# Changing a minibinder against a Bacteroidota amidase

The target is an N-acetylmuramoyl-L-alanine amidase from Bacteroidota.

Target sequence: MTTLTKKPQKARAIKYIAIHVTATQQNTTLAALWQGWKARGFTRAGYHYLVWPDGRVEQLIDEGLISNGVANYNTPTVNVAYVGGIITGKPGDYHDTRTPQQKASLLQIVRELKGRYPGAIIQGHRDFPGVAKTCPNFNAKAEYANV

Starting binder sequence: MEVRRSITVKPKGADPKEAAEELREIAKGAGVEVELDPDGYIYITFDEDKLSEEVAEKLLSKFREFRVDEDSIENLLEVIERLR

Here is the predicted structure of the unmutated complex.
Amino acid sequence: MTTLTKKPQKARAIKYIAIHVTATQQNTTLAALWQGWKARGFTRAGYHYLVWPDGRVEQLIDEGLISNGVANYNTPTVNVAYVGGIITGKPGDYHDTRTPQQKASLLQIVRELKGRYPGAIIQGHRDFPGVAKTCPNFNAKAEYANV
Amino acid sequence: MEVRRSITVKPKGADPKEAAEELREIAKGAGVEVELDPDGYIYITFDEDKLSEEVAEKLLSKFREFRVDEDSIENLLEVIERLR
Repeated sequence: MTTLTKKPQKARAIKYIAIHVTATQQNTTLAALWQGWKARGFTRAGYHYLVWPDGRVEQLIDEGLISNGVANYNTPTVNVAYVGGIITGKPGDYHDTRTPQQKASLLQIVRELKGRYPGAIIQGHRDFPGVAKTCPNFNAKAEYANV
Repeated sequence: MEVRRSITVKPKGADPKEAAEELREIAKGAGVEVELDPDGYIYITFDEDKLSEEVAEKLLSKFREFRVDEDSIENLLEVIERLR
């Protein structure tokens, strides 16, 4: 029987816990997400954690490794994304599509990450300097202010 | 909340269909899921807390044999470090 105790993940100097949306319809797949990352020349996933519409969480990249979530800020950041954000697929179709299950899972992950990295700032992708996006389609800095 | 590790590989030194079959043999009864997509990507999903060191080392050996991207190998190596 495996014990529940594990060695700490490899430390990085984490300053940010960045919240993202995949900017896809909710019925997307991991394969479709990888198509997008490959098209941008990535050999790594764009997020450490991915939260599916049913609340299921997958860790795509170990926290000790860099993911390509926030240009110019990847080194000090752990990236968490929920699947969604788009309903119709038309231009300008960006919404906070978080399901109740996704809201619960995101909160729990953010709490655990804040516990691991107490000095880290929890904020949305849009809250980083120079970012002209609506990602994650809600005010993550305000929502997680008391975490 | 259930968190599962998902590692994505594309074999560059083996046929993806054959690679997926070999990985499935390692995964059998080990709580490891293996999915091959039409573009030759293989998704390996498991609960990190239930993965045995023996299975993880076998997966690593195959990743090297199939010449998958180094980023995928590094991802698995971080898991193995916590098992040792």

None of these binders has been made or tested, and all structures and effects on binding are predictions.

## Around target Trp34, Lys38 and Arg44

Binder Thr8, on the first strand, hydrogen-bonds to target Trp34 and rests against it. Does T8R improve binding over the starting design, the first baseline?

Prediction: No, binding becomes far worse, and the mutant has no reliable bound structure. A long, charged arginine probably cannot reproduce threonine's close fit against the tryptophan.

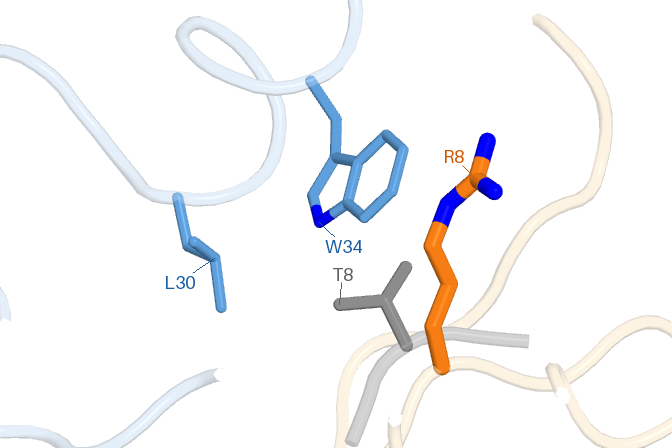
T8R near target Leu30 and Trp34, with the old side chain in gray, the new one in orange and target residues in blue. The close-ups each come from a single predicted structure, whose polar contacts are dashed; a bond that most other predictions lack is treated as absent in the text.

Binder Tyr41, on the third strand, lies against target Lys38. Compared with the baseline, has binding improved with Y41H?

Prediction: No, it has declined. Histidine still meets Lys38, and binder Asp39 gains a salt bridge to that lysine, but binder Val3 loses touch with target Tyr49. The smaller, more polar ring may cover this surface less well.

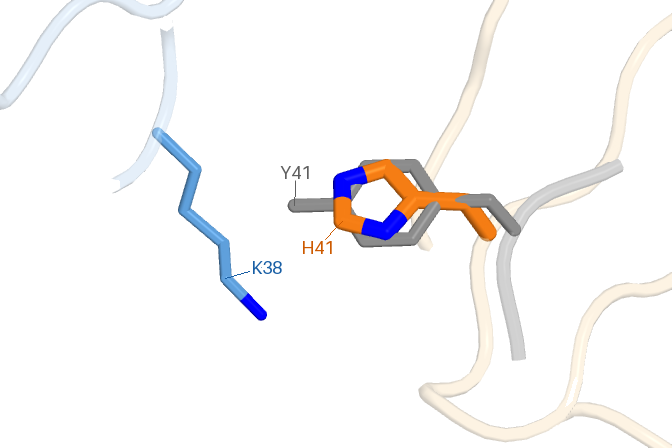
Y41H beside target Lys38.

Binder loop residue Asp49 touches target Lys6, while Asp71, on the third helix, hydrogen-bonds to target Thr43 and forms a salt bridge with target Arg44. True or false: D49E with D71K would boost affinity.

Prediction: False; affinity goes down. Glu49 gains a salt bridge to Lys6, but Lys71 gives up both polar links and brings a positive charge close to Arg44. That repulsion plausibly outweighs the gain, though neither change is tried alone.

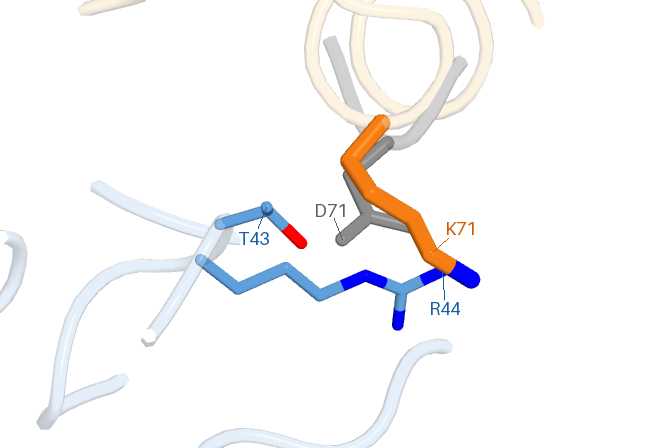
D71K near target Thr43 and Arg44.

Binder Val3 nestles against target Tyr49 and Val57, Tyr41 against target Lys38, and Asp49 against target Lys6, while binder Glu74 pairs with target Arg44. How does the mutant with V3A, Y41V, D49T and E74V compare with the baseline?

Prediction: It falls far short, with no dependable binding position. Smaller side chains at 3 and 41 would cover less surface, and valine at 74 cannot form a salt bridge, so several losses may add up.

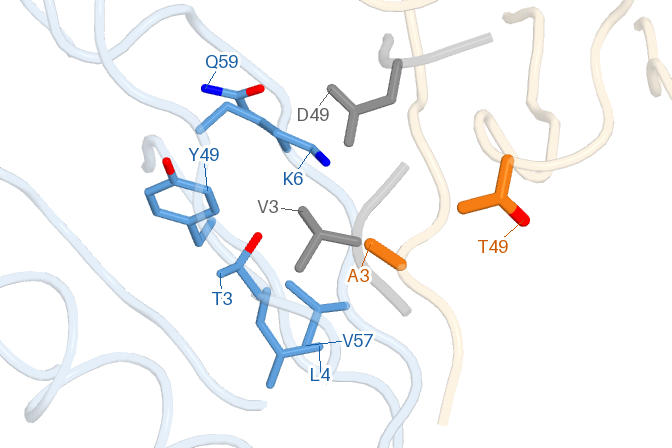
V3A and D49T with target residues including Lys6, Tyr49 and Val57.

## The paired strand and the third helix

Binder Arg4 makes backbone hydrogen bonds with target Val57 and Gln59; Ser6 does so with Gln59 and touches target Glu58. Near the binder's C-terminus, Glu81 has no lasting contact and Arg84 only brushes target Lys7. If only gains in binding count, does the combination of R4F, S6T, E81D and R84K qualify?

Prediction: It doesn't; binding is about flat, and the baseline stays. Phe4 keeps the backbone bond to Gln59 but loses the one to Val57. Thr6 keeps its backbone bond, hydrogen-bonds to Glu58 and reaches target Leu30. Small gains and losses may cancel.

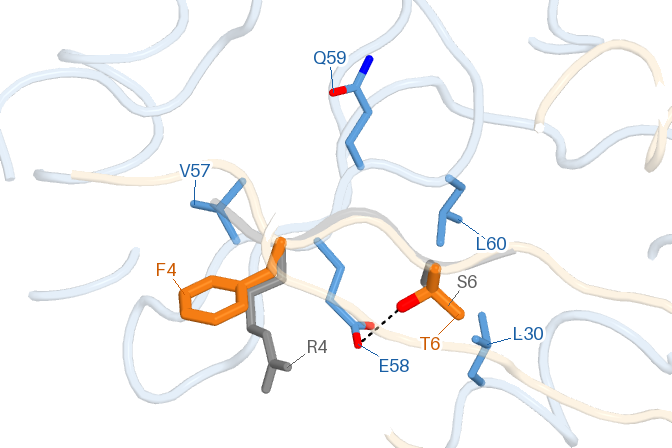
S6T and R4F beside target Leu30 and the stretch from Val57 to Leu60.

Binder Ser6 lies along target Glu58 and Gln59, and Thr8 hydrogen-bonds to target Trp34. Do S6Y and T8N together improve binding?

Prediction: No, they make it far worse, and no convincing complex emerges. Tyrosine may be too large to sit where the strands pair, and asparagine lacks threonine's branched shape. Either could be responsible.

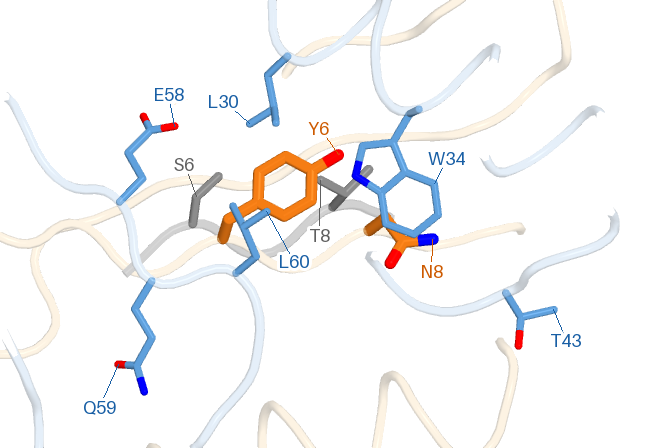
S6Y and T8N with target residues including Trp34, Glu58 and Gln59.

Binder Ser6 adjoins target Glu58, Glu74 pairs with target Arg44, Asn75 hydrogen-bonds to the backbone of target Leu60 and Asp62, and Glu81 makes no steady contact. Has binding improved over the baseline with S6E, E74D, N75F and E81R?

Prediction: No, it has declined sharply, leaving the binder's placement uncertain. Glu6 would set one acid beside another, and phenylalanine cannot supply asparagine's side-chain hydrogen bonds. Both are plausible causes.

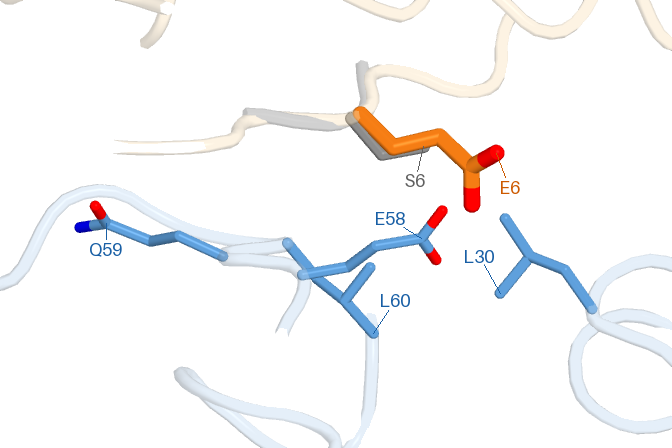
S6E, laid onto the baseline's pose, near target Leu30, Glu58, Gln59 and Leu60.

Binder Arg5 hydrogen-bonds to target Gln59 and pairs with target Asp62. Binder Asp39 hydrogen-bonds to target Gln35, Tyr43 covers target Leu30, Ala31 and Trp34, and Glu74 pairs with target Arg44. True or false: R5H, D39S, Y43W and E74Y would together raise affinity.

Prediction: False; affinity drops steeply, and no trustworthy bound structure results. Removing the charged partners of Asp62 and Arg44 while adding bulky rings is probably too disruptive, but no single change can be blamed.

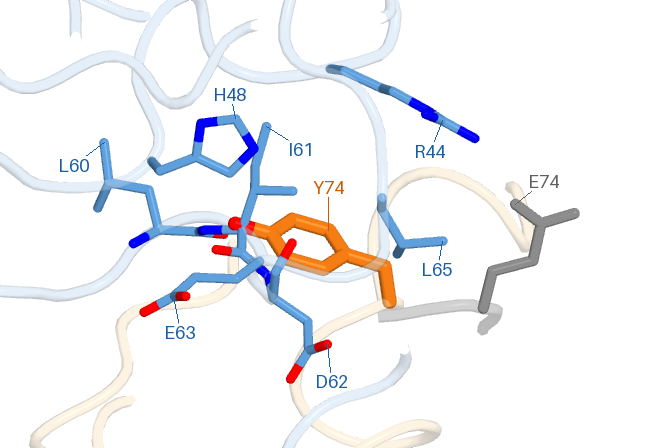
E74Y, laid onto the baseline's pose, among target residues including Arg44, Asp62 and Leu65.

## The binder's N-terminus and loops

Binder Glu2, in the N-terminal loop, only grazes target Val57. How does the E2K mutant compare with the baseline in affinity?

Prediction: It outperforms it and becomes the new baseline. Lys2 only skims target Thr2 and Val57, and binder Arg82 trades packing against target Lys7 for a hydrogen bond to its backbone. These contacts do not readily explain the gain.

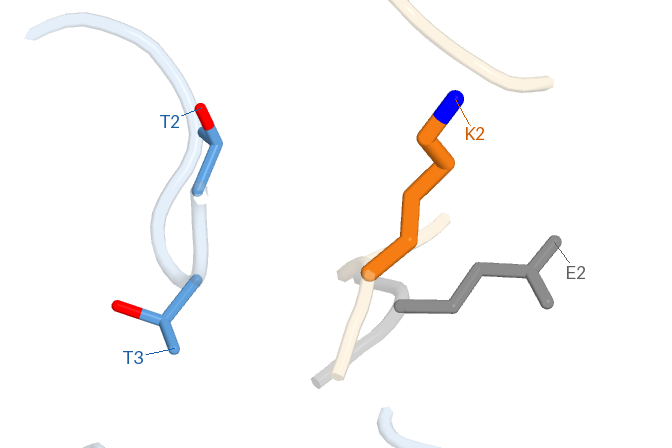
E2K near target Thr2 and Thr3.

Binder Met1 sits against target Val57, Ser105, Gln108 and Ile109. Binder Asp37 touches target Ala31, Asp69 brushes target Thr43, and Glu78 lies against target Leu65 and the like-charged Asp62. Does the set M1Q, D37I, D69Y and E78H qualify as an improvement?

Prediction: It doesn't; binding falls heavily, with no well-defined complex. Polar glutamine is probably a poor substitute for methionine against valine and isoleucine, although the other changes may contribute.

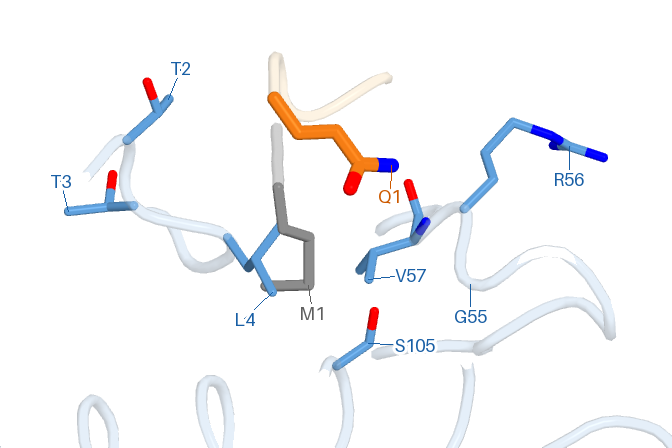
M1Q with target residues including Gly55, Arg56, Val57 and Ser105.

## The third strand and third helix

Binder loop residue Asp39 hydrogen-bonds to target Gln35, and Tyr43 spans target Leu30, Ala31 and Trp34. Do D39G and Y43L improve binding?

Prediction: Yes, and both enter the baseline. Gly39 has no lasting contact and Leu43 touches only Leu30, but elsewhere binder Asp69 pairs with target Lys38, Glu48 hydrogen-bonds to the backbone of target Lys6, and Asn75 meets target Ile61. Smaller side chains may let the binder settle more closely, though the credit cannot be divided.

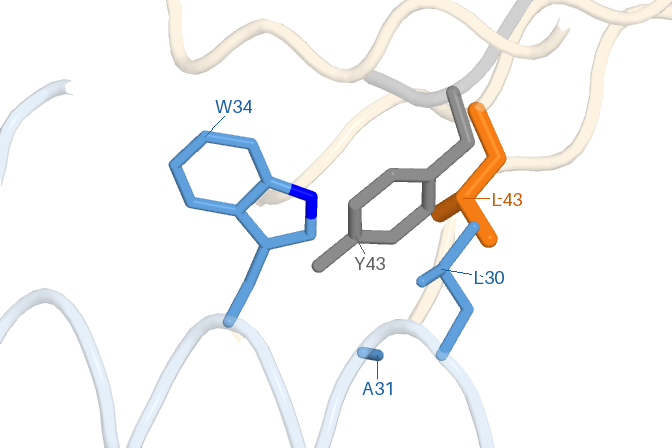
Y43L facing target Leu30, Ala31 and Trp34.

Binder Tyr41 now rests on target Trp34 and Lys38, and Asp71 still bonds with target Thr43 and Arg44. Has binding improved with Y41F and D71S?

Prediction: No, it is on a par with the baseline, so neither change is kept. Phe41 shifts to target Ala31 and Gln35, while Ser71 loses the salt bridge but hydrogen-bonds to the Thr43 backbone. The charge at 71 appears dispensable, unless Phe41 makes up for it.

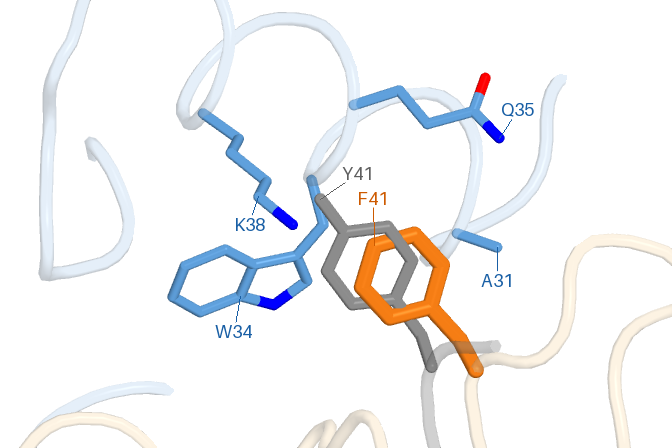
Y41F near target Ala31, Trp34, Gln35 and Lys38.

Binder Ser6 touches target Glu58, Leu43 meets target Leu30, Asp71 engages target Thr43 and Arg44, and Glu78 lies against target Asp62 and Leu65. True or false: S6T, L43H, D71S and E78A would together boost affinity.

Prediction: True, affinity goes up, and this mutant becomes the baseline. Thr6 hydrogen-bonds to Glu58, His43 stays on Leu30, and Ser71 bonds to both the side chain and backbone of Thr43. Ala78 still touches Asp62, now without a like charge. That relief and the added hydrogen bonds are plausible reasons, but none is isolated.

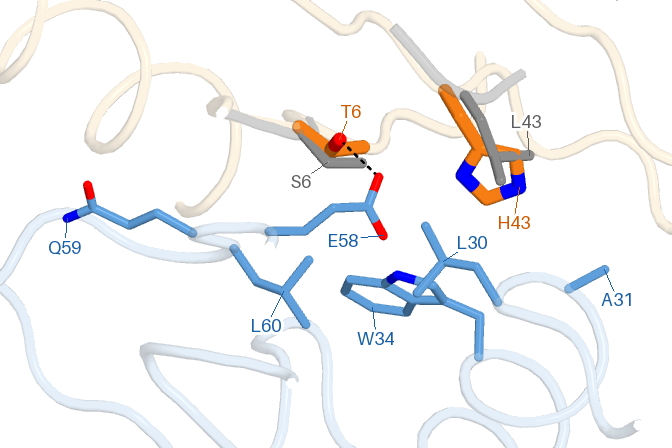
S6T and L43H with target residues including Leu30, Trp34, Glu58 and Gln59.

## The binder's ends and the face toward target Leu30

Binder His43 touches target Leu30. Binder Arg82, late in the third helix, pairs with target Asp62 and hydrogen-bonds to target Thr5 and the Lys7 backbone. How does H43L with R82Q compare with the baseline?

Prediction: It falls far short. Leu43 keeps the Leu30 contact, and Gln82 hydrogen-bonds to Asp62 and the Lys7 backbone, but the salt bridge and Thr5 contacts vanish. Binder Met1 also loses target Gln108 and Ile109. Since leucine served at 43 earlier, losing the arginine is the likelier cause.

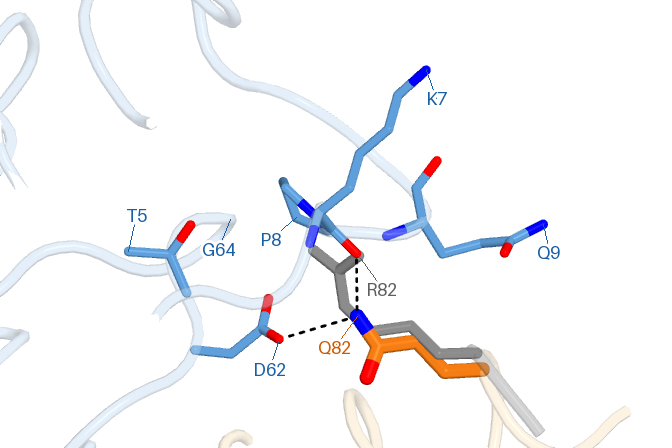
R82Q among target residues including Thr5, Lys7 and Asp62.

Binder Val3 touches target Thr3, Tyr49 and Val57, Thr6 hydrogen-bonds to target Glu58, His43 meets target Leu30, and Ala78 touches target Asp62. Does the mutant with V3F, T6S, H43Y and A78E qualify as a gain?

Prediction: It doesn't; binding goes down a long way. Phe3 reaches target Ile109 and Tyr43 regains target Ala31 and Trp34, yet Ser6 loses the Glu58 bond and Glu78 puts a negative charge back beside Asp62. Those polar costs, or crowding by the rings, may outweigh the wider contact.

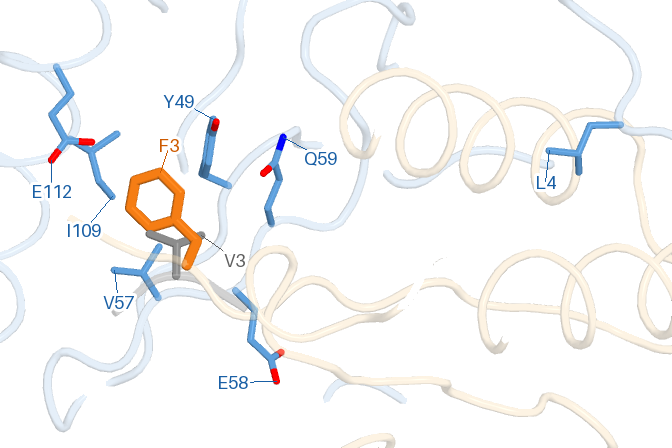
V3F with target residues including Tyr49, Val57 and Ile109.

Binder Met1 lies against target Val57, Ser105, Gln108 and Ile109, and Thr8 bonds to target Trp34. Binder Lys10 sits near the like-charged target Lys38, and Asn75 bonds to the backbone of target Leu60 and Asp62. Do M1Q, T8F, K10R and N75D improve binding?

Prediction: No, they make it worse. Gln1 moves to target Gly55 and Arg56, and Arg10 has no steady partner. Phe8 covers target Leu30, Trp34 and Leu60 without a hydrogen bond. Asp75 swaps its bonds to the backbone for a salt bridge with target Arg44, and binder Arg5 loses its bridge to Asp62. The new contacts apparently fail to replace the old ones.

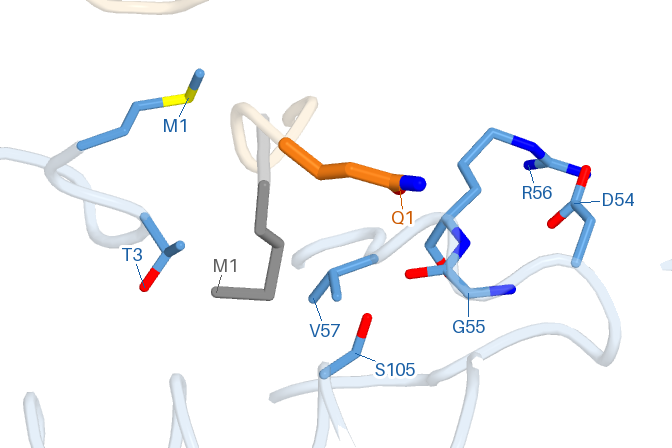
M1Q beside target residues including Gly55, Arg56, Val57 and Ser105.

Binder His43 rests on target Leu30. Compared with the baseline, has binding improved with H43W?

Prediction: No, it has declined. Trp43 adds contact with target Ala31, but binder Asp37 loses that same residue and binder Asp69 loses target Thr43. The larger ring probably displaces its neighbors.

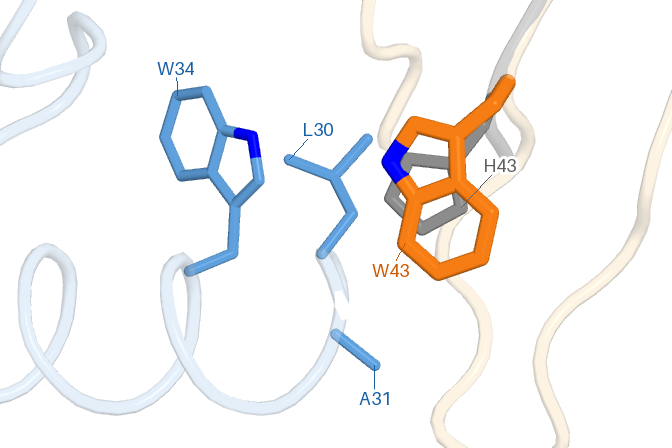
H43W facing target Leu30, Ala31 and Trp34.

## What this target wants from a binder

The best design carries E2K, S6T, D39G, Y43H, D71S and E78A. It is predicted to bind far better than the starting design, with a confidently modelled interface.

Final binder sequence: MKVRRTITVKPKGADPKEAAEELREIAKGAGVEVELDPGGYIHITFDEDKLSEEVAEKLLSKFREFRVDESSIENLLAVIERLR

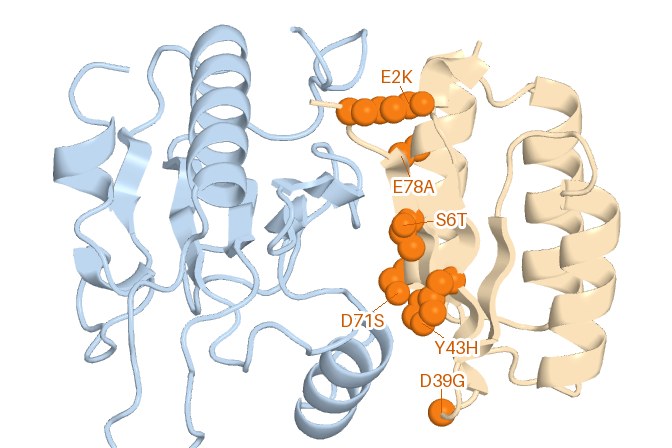
The final complex, with the target in pale blue, the binder in pale orange and side chains that differ from the start as orange spheres.

The predictions favor a binder strand whose backbone, at positions 4 and 6, pairs with target Val57 and Gln59. Small hydroxyl side chains suit it, with Thr6 bonding to target Glu58 and Thr8 to target Trp34. Just before the strand, they favor nonpolar Met1 and Val3 on the surface around target Tyr49, Val57 and Ile109, and lysine over glutamate at 2.

Around target Asp62, the modelled preference is for positive Arg5 and Arg82, a small neutral residue at 78, and Asn75 to bond with the target's backbone. Binder Glu74 pairs with target Arg44, and Ser71 hydrogen-bonds to target Thr43. On the third strand, tyrosine or phenylalanine appears to suit 41, and a moderately sized residue such as histidine or leucine suits 43, against target Leu30.

The predictions disfavor arginine at 8, histidine at 41 and tryptophan at 43, each tried alone. Combined changes also suggest avoiding glutamine at 1, bulk or negative charge at 6, positive charge at 71, an acid at 78 and the loss of Arg82.